Designing a minibinder for an ArsR/SmtB family transcription factor

The binder covers a mostly helical surface of an ArsR/SmtB family transcription factor from Aeromicrobium wangtongii. The structures and outcomes here all come from computation, with no assay behind them.

Target: MSNADQQDPPSPPATPAPGEPLDWVGTFGLLSDPTRMKILLAIHDRPDSAVFELAEATALPTNTVTQALRTLHHAGVVSVRREGRYRRWTLAQEAAHQLLHHISDPPAAAHGQ

Starting binder: PPPDSPSDRAIRRRARRLFRRMMRIAADQQGYAGDPELIERAERGMRPVFERMLREALRENRRRRQ

Folding the sequences together gives this model.
């Protein structure tokens, strides 16, 4: 992440150095966690959600959601923007977006196509 | 582009295992874990995305080792 000029954002993720082997393992590990998967699916269903909306949608404590979002943000899977006094979260990684789309896409019919 | 080393092949096997775990978690949370045809369709659609991510991860891993 590039720091936007002279601001001191509350969580400026230093974009992880590209090419670190632990980053790809960490990325798949992040997606292989039930709590993070719930949160990612909720963001996919309703982009630009605030933490309290995600906590309601996932039935998770807000602290759990906040901590998961910080982890996902550091890994580049989600992004955040400030809107008033709320932070709104959306998917930032095209691969994650396509992955969650295929997971959540409604089946065509009960007979599985 | 260099050919796969033995460690590259090990990374691919581990990544596939993690991908299958992720797909199982997703099927459970989306309610189609008992439908093998829906699981297979979701995995097939996801495979190109998964392989792109894997290629990028392998390139990053090789750069870091050098």
């Amino acid at each position: 992440m590039s720091n936007a000029d002279q601001q001191d954002p509350p969580s400026p993720p230093a974009t992880p150095a590209p090419g670190e082997p632990l980053d790809w393992v960490g990325t798949f590990g992040l997606l292989s966690d039930p709590t993070r998967m719930k949160i990612l699916l909720a963001i996919h269903d309703r982009p630009d959600s605030a933490v309290f909306e995600l906590a309601e949608a996932t039935a998770l404590p807000t602290n759990t959601v906040t901590q998961a979002l910080r982890t996902l943000h550091h890994a580049g899977v989600v992004s955040v923007r400030r809107e008033g006094r709320y932070r709104r979260w959306t998917l930032a990684q095209e691969a994650a977006h396509q992955l969650l789309h295929h997971i959540s896409d409604p089946p065509a019919a009960a007979h599985g196509q | 582009p260099p050919p796969d080393s033995p460690s590259d092949r090990a990374i691919r096997r581990r990544a596939r295992r993690l991908f299958r775990r992720m797909m199982r978690i997703a099927a459970d949370q989306q309610g189609y874990a008992g439908d093998p045809e829906l699981i297979e369709r979701a995995e097939r659609g996801m495979r190109p995305v998964f392989e792109r991510m894997l290629r990028e991860a392998l390139r990053e891993n090789r750069r870091r080792r050098q």

Each candidate is made from the best design so far, the parent, and compared with it. Edits always refer to the 66-residue binder.

With Arg41Phe, in the binder's second helix, the modelled complex seems about as tightly bound. Neither version settles into a reliable pose, so the trade of charge for an aromatic ring can't be read from contacts. The starting design remains the parent.

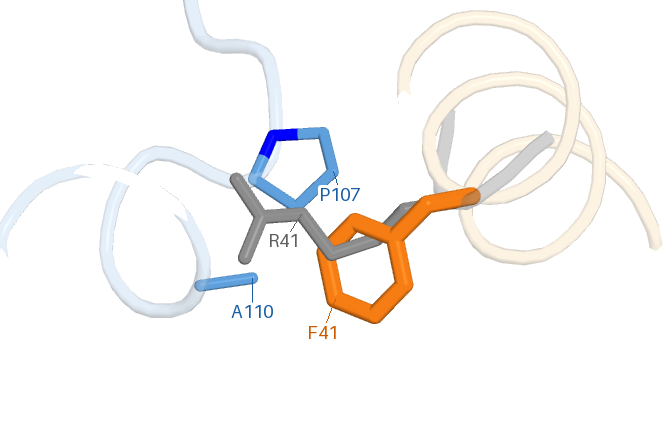
Arg41Phe near target Pro107 and Ala110, with the old binder laid onto the new pose, the old side chain gray, the new one orange and target residues blue. Dashes in these pictures mark polar contacts in a single prediction; the description keeps to bonds found in a majority of the models.

Ile25Trp in the first helix, compared with the parent, produces looser predicted binding. The larger ring may be hard to accommodate, but with both poses uncertain that is a guess. Ile25 stays.

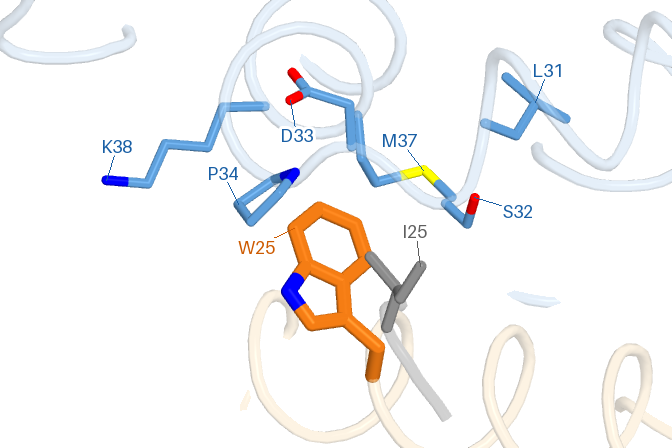
Ile25Trp with target Leu31, Ser32, Asp33, Pro34, Met37 and Lys38.

Introduce Ala15Ile, also in the first helix, and you get no real shift in predicted binding. The extra hydrophobic bulk yields no dependable pose, and the edit is dropped.

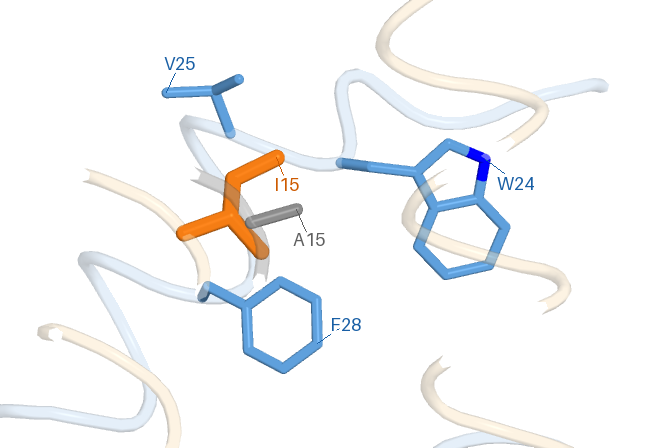
Ala15Ile with target Trp24, Val25 and Phe28.

With Ile11Ser, one turn earlier, the modelled complex seems roughly as tightly bound. The parent has no reliable pose, and the small polar serine finds no consistent partner on the target. Ile11 stays.

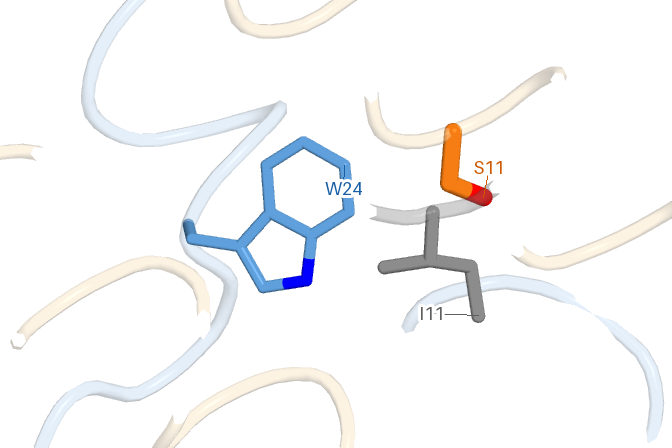
Ile11Ser with target Trp24.

Met46Glu in the second helix produces looser predicted binding. A flexible hydrophobic side chain becomes a charged one, but neither design docks convincingly enough to show why that hurts. The edit is discarded.

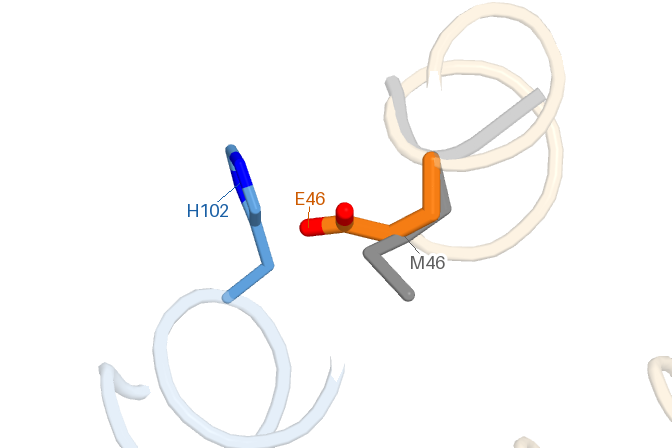
Met46Glu near target His102, with the old binder laid onto the new pose.

Introduce Leu18Tyr in the first helix and predicted binding improves. The model now gives a credible pose, with the tyrosine lying against target Val25, Phe28 and Gly29 and making a backbone hydrogen bond with target Ser32. Glycine has no side chain, so it plausibly leaves room for a broad ring to sit close to the target helix. This becomes the parent.

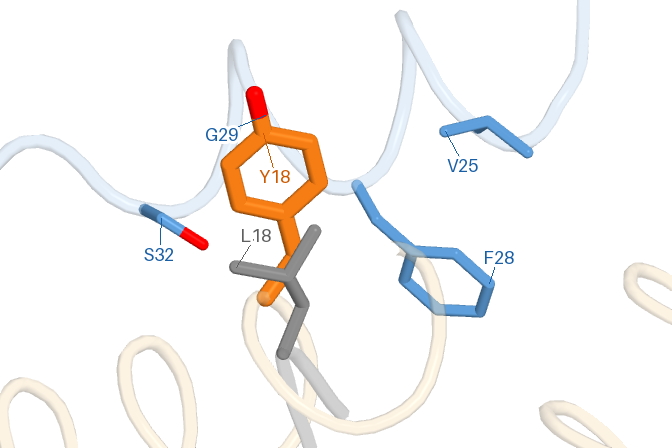
Leu18Tyr with target Val25, Phe28, Gly29 and Ser32.

With Ala15Leu/Gln29Asp, both in the first helix, the modelled complex seems more tightly bound. Ala15 touches only target Phe28, while leucine reaches Val25 too. Gln29 hydrogen-bonds to the backbone of target Pro34 and rests on Met37, whereas aspartate forms a salt bridge with target Lys38. The pose also shifts, and binder Leu38 meets target Pro107. Fuller packing and charge pairing could both help, but their shares can't be separated. Both edits carry forward.

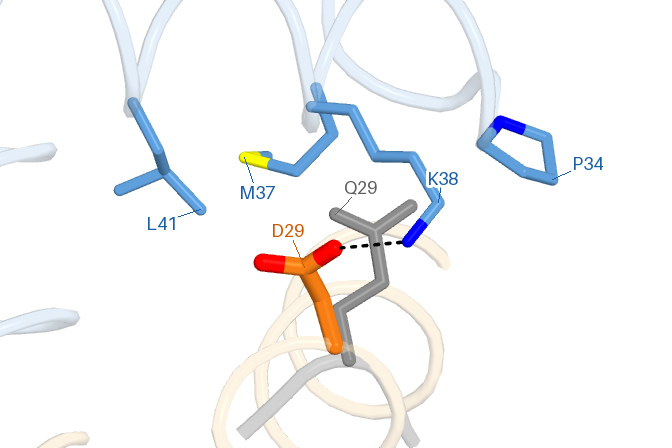
Gln29Asp with target Pro34, Met37, Lys38 and Leu41.

Met23Leu in the first helix produces tighter predicted binding. Neither residue keeps a contact with the target. Elsewhere, binder Arg41 picks up target Ala108 and binder Leu38 loses target Pro107. The contacts don't explain the gain, though leucine might steady the binder's own fold. The edit is kept.

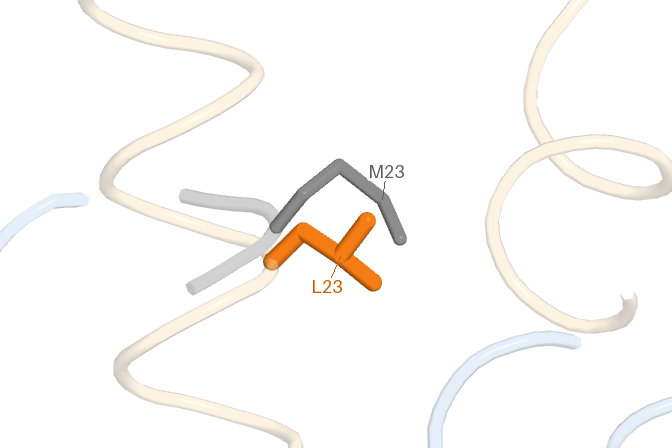
Met23Leu, with no target residue close enough to be drawn.

Introduce Met46Gly in the second helix and predicted binding hardly shifts. Methionine sits against target Leu99, His102 and Ile103, while glycine only grazes the first two. Binder Tyr18, Phe19 and Leu23 gain packing on target Ser32, Leu99 and Ile103 respectively, which may compensate. Binder Arg41 loses target Ala108, and binder Glu56 loses its hydrogen bond to target Trp24. Since bulk seems dispensable here, the earlier glutamate may have suffered from placing charge by a hydrophobic patch, though its parent was different. Met46 stays.

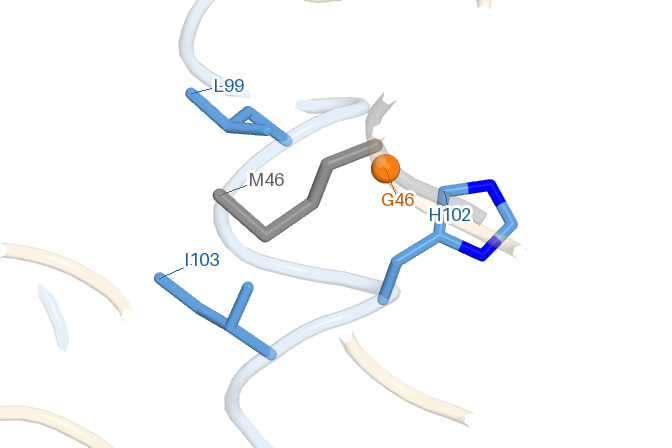
Met46Gly with target Leu99, His102 and Ile103.

With Arg41Leu in the second helix, the modelled complex seems more tightly bound. Arginine lies along target Pro107, Ala108 and Ala109, and leucine moves to Pro106, Pro107 and Ala110. Binder Leu38 regains target Pro107, while binder Gln30 loses target Ser104. These prolines and alanines offer no countercharge, so a compact nonpolar side chain probably suits them. Phenylalanine made no difference earlier, but in a binder without a settled pose. This is the new parent.

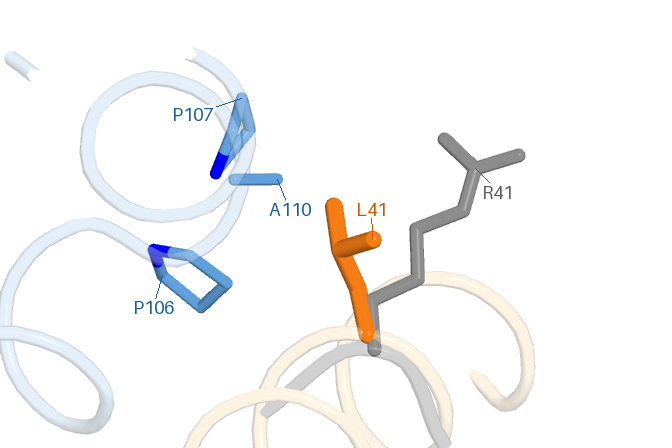
Arg41Leu with target Pro106, Pro107 and Ala110, the old binder laid onto the new pose.

Met53Thr in the second helix produces tighter predicted binding. Methionine touches target Trp24, Phe28, Ala95 and Leu99, and the shorter threonine keeps only the two aromatics. Meanwhile binder Phe19 gains target Leu99, binder Met22 gains target Ser32, and binder Asp29 gains target Leu41. Binder Leu41 loses target Pro107, and target His102 loses both packing from binder Met46 and a backbone hydrogen bond with binder Gly45. My inference is that the smaller residue lets the first helix seat better. Thr53 carries forward.

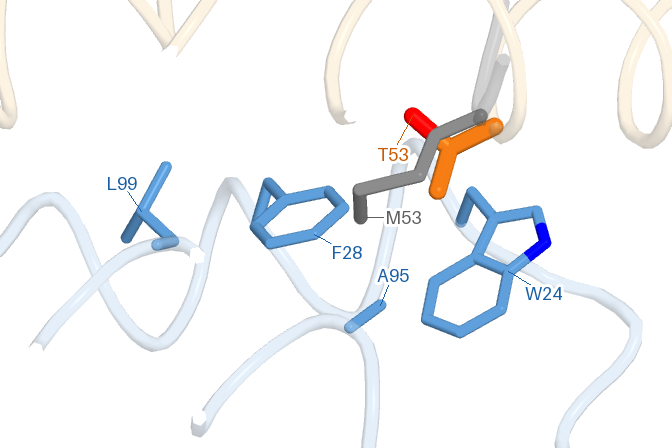
Met53Thr with target Trp24, Phe28, Ala95 and Leu99.

Introduce Arg52Lys next door and you get essentially no shift in predicted binding. Arginine hydrogen-bonds to target Gln98, while lysine keeps the charge but has no lasting contact. That bond apparently contributes little. The parent is unchanged.

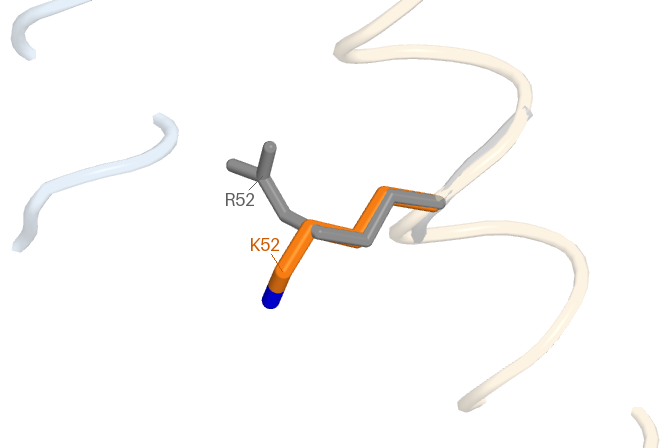
Arg52Lys, with the old binder laid onto the new pose and no target residue close enough to be drawn.

With Leu15Glu in the first helix, the modelled complex seems far more loosely bound. Leucine covers target Val25 and Phe28, and with glutamate there is no trustworthy pose. Alanine, isoleucine and leucine have all been tolerated here, so the likely problem is burying a carboxylate against nonpolar side chains. Leu15 stays.

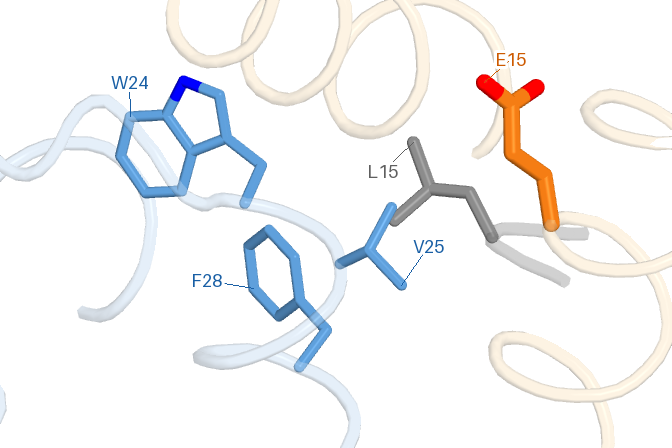
Leu15Glu with target Trp24, Val25 and Phe28, the variant laid onto the parent's pose.

Met22Trp, in the same helix, produces much looser predicted binding. Methionine nestles among target Phe28, Leu31, Ser32, Met37 and Leu99, and tryptophan leaves the model without a reliable pose. A flexible chain can follow the shape of that pocket, whereas a rigid double ring probably can't fit. Met22 stays.

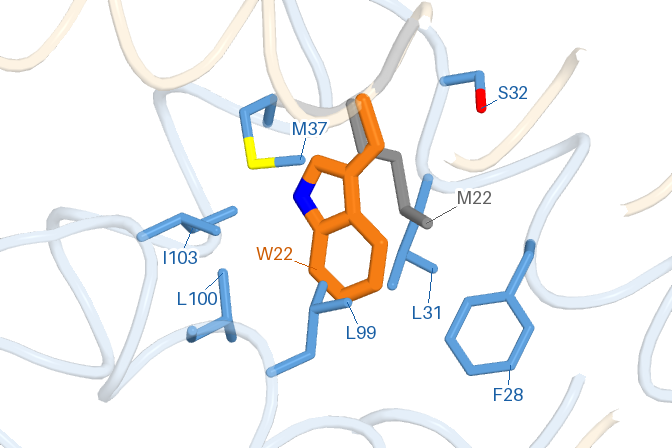
Met22Trp with target Phe28, Leu31, Ser32, Met37, Leu99, Leu100 and Ile103, the variant laid onto the parent's pose.

Introduce Gln30Phe/Gly45Gln, one edit in each helix, and predicted binding declines sharply. In the parent, Gln30 rests against target Leu41 and Ser104, and Gly45 just brushes target His102. The candidate has no dependable pose. Both edits add bulk, so crowding is plausible, but either or both could be responsible. Neither is kept.

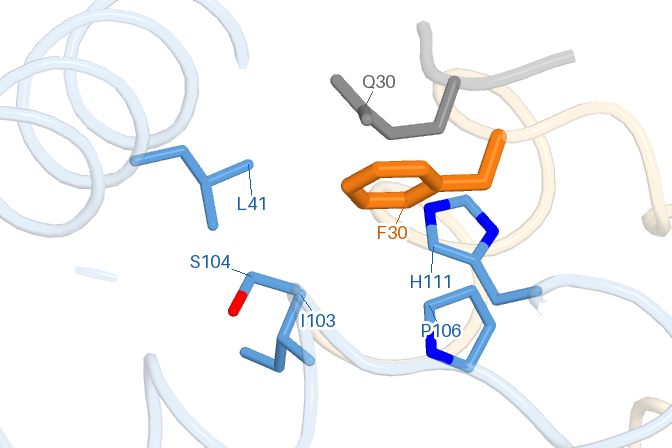
Gln30Phe with target Leu41, Ile103, Ser104, Pro106 and His111.

With Ala57Trp in the second helix, the modelled complex seems far more loosely bound. Alanine makes only glancing contact with target Trp24, and the larger ring costs the design its settled pose. A light contact apparently need not mean there is room to fill. Ala57 stays.

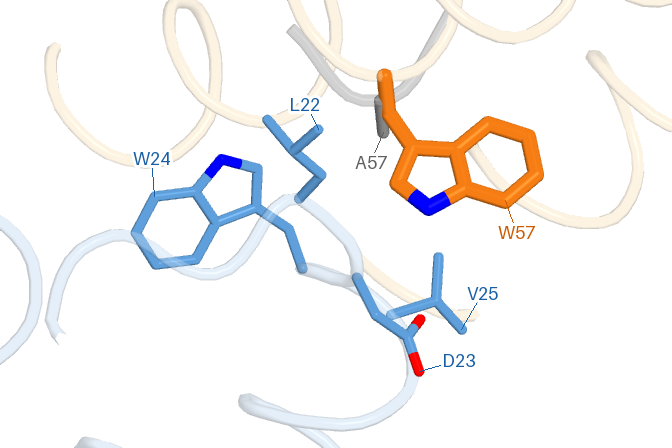
Ala57Trp with target Leu22, Asp23, Trp24 and Val25, the variant laid onto the parent's pose.

The best design overall is the Met53Thr candidate, which carries Ala15Leu/Leu18Tyr/Met23Leu/Gln29Asp/Arg41Leu/Met53Thr. It is predicted to bind far better than the start, and its interface is modelled with confidence.

Final binder: PPPDSPSDRAIRRRLRRYFRRMLRIAADDQGYAGDPELIELAERGMRPVFERTLREALRENRRRRQ

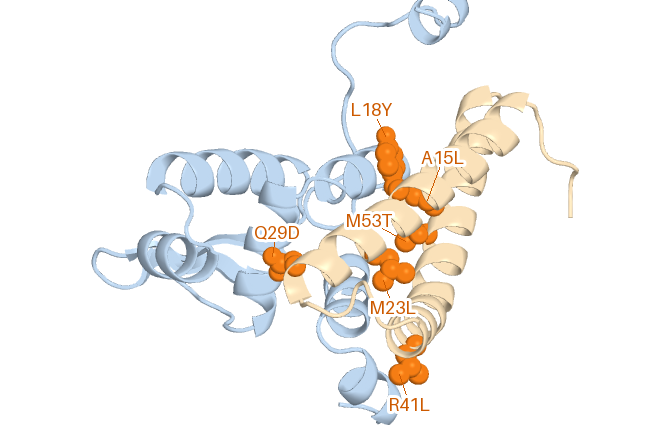
The final complex, with the target pale blue, the binder pale orange and side chains that differ from the start as orange spheres.

For this target, the predictions favor a hydrophobic helix face centered on target Phe28. That means a nonpolar residue such as leucine at binder position 15, tyrosine at 18 over target Gly29, and flexible methionine at 22, supported by binder Phe19 on target Leu99 and binder Ile25 on target Pro34 and Met37. An acid at 29 can pair with target Lys38, though its benefit was never isolated. On the second helix, they favor leucine at 41 against target Pro106 and a small residue such as threonine at 53 beside target Trp24 and Phe28. Away from the interface, leucine is preferred to methionine at 23, while the bulk at 46 and the hydrogen bond at 52 look optional. They argue against glutamate at 15, tryptophan at 22 or 57, and enlarging 30 and 45 together, and more tentatively against tryptophan at 25 and glutamate at 46.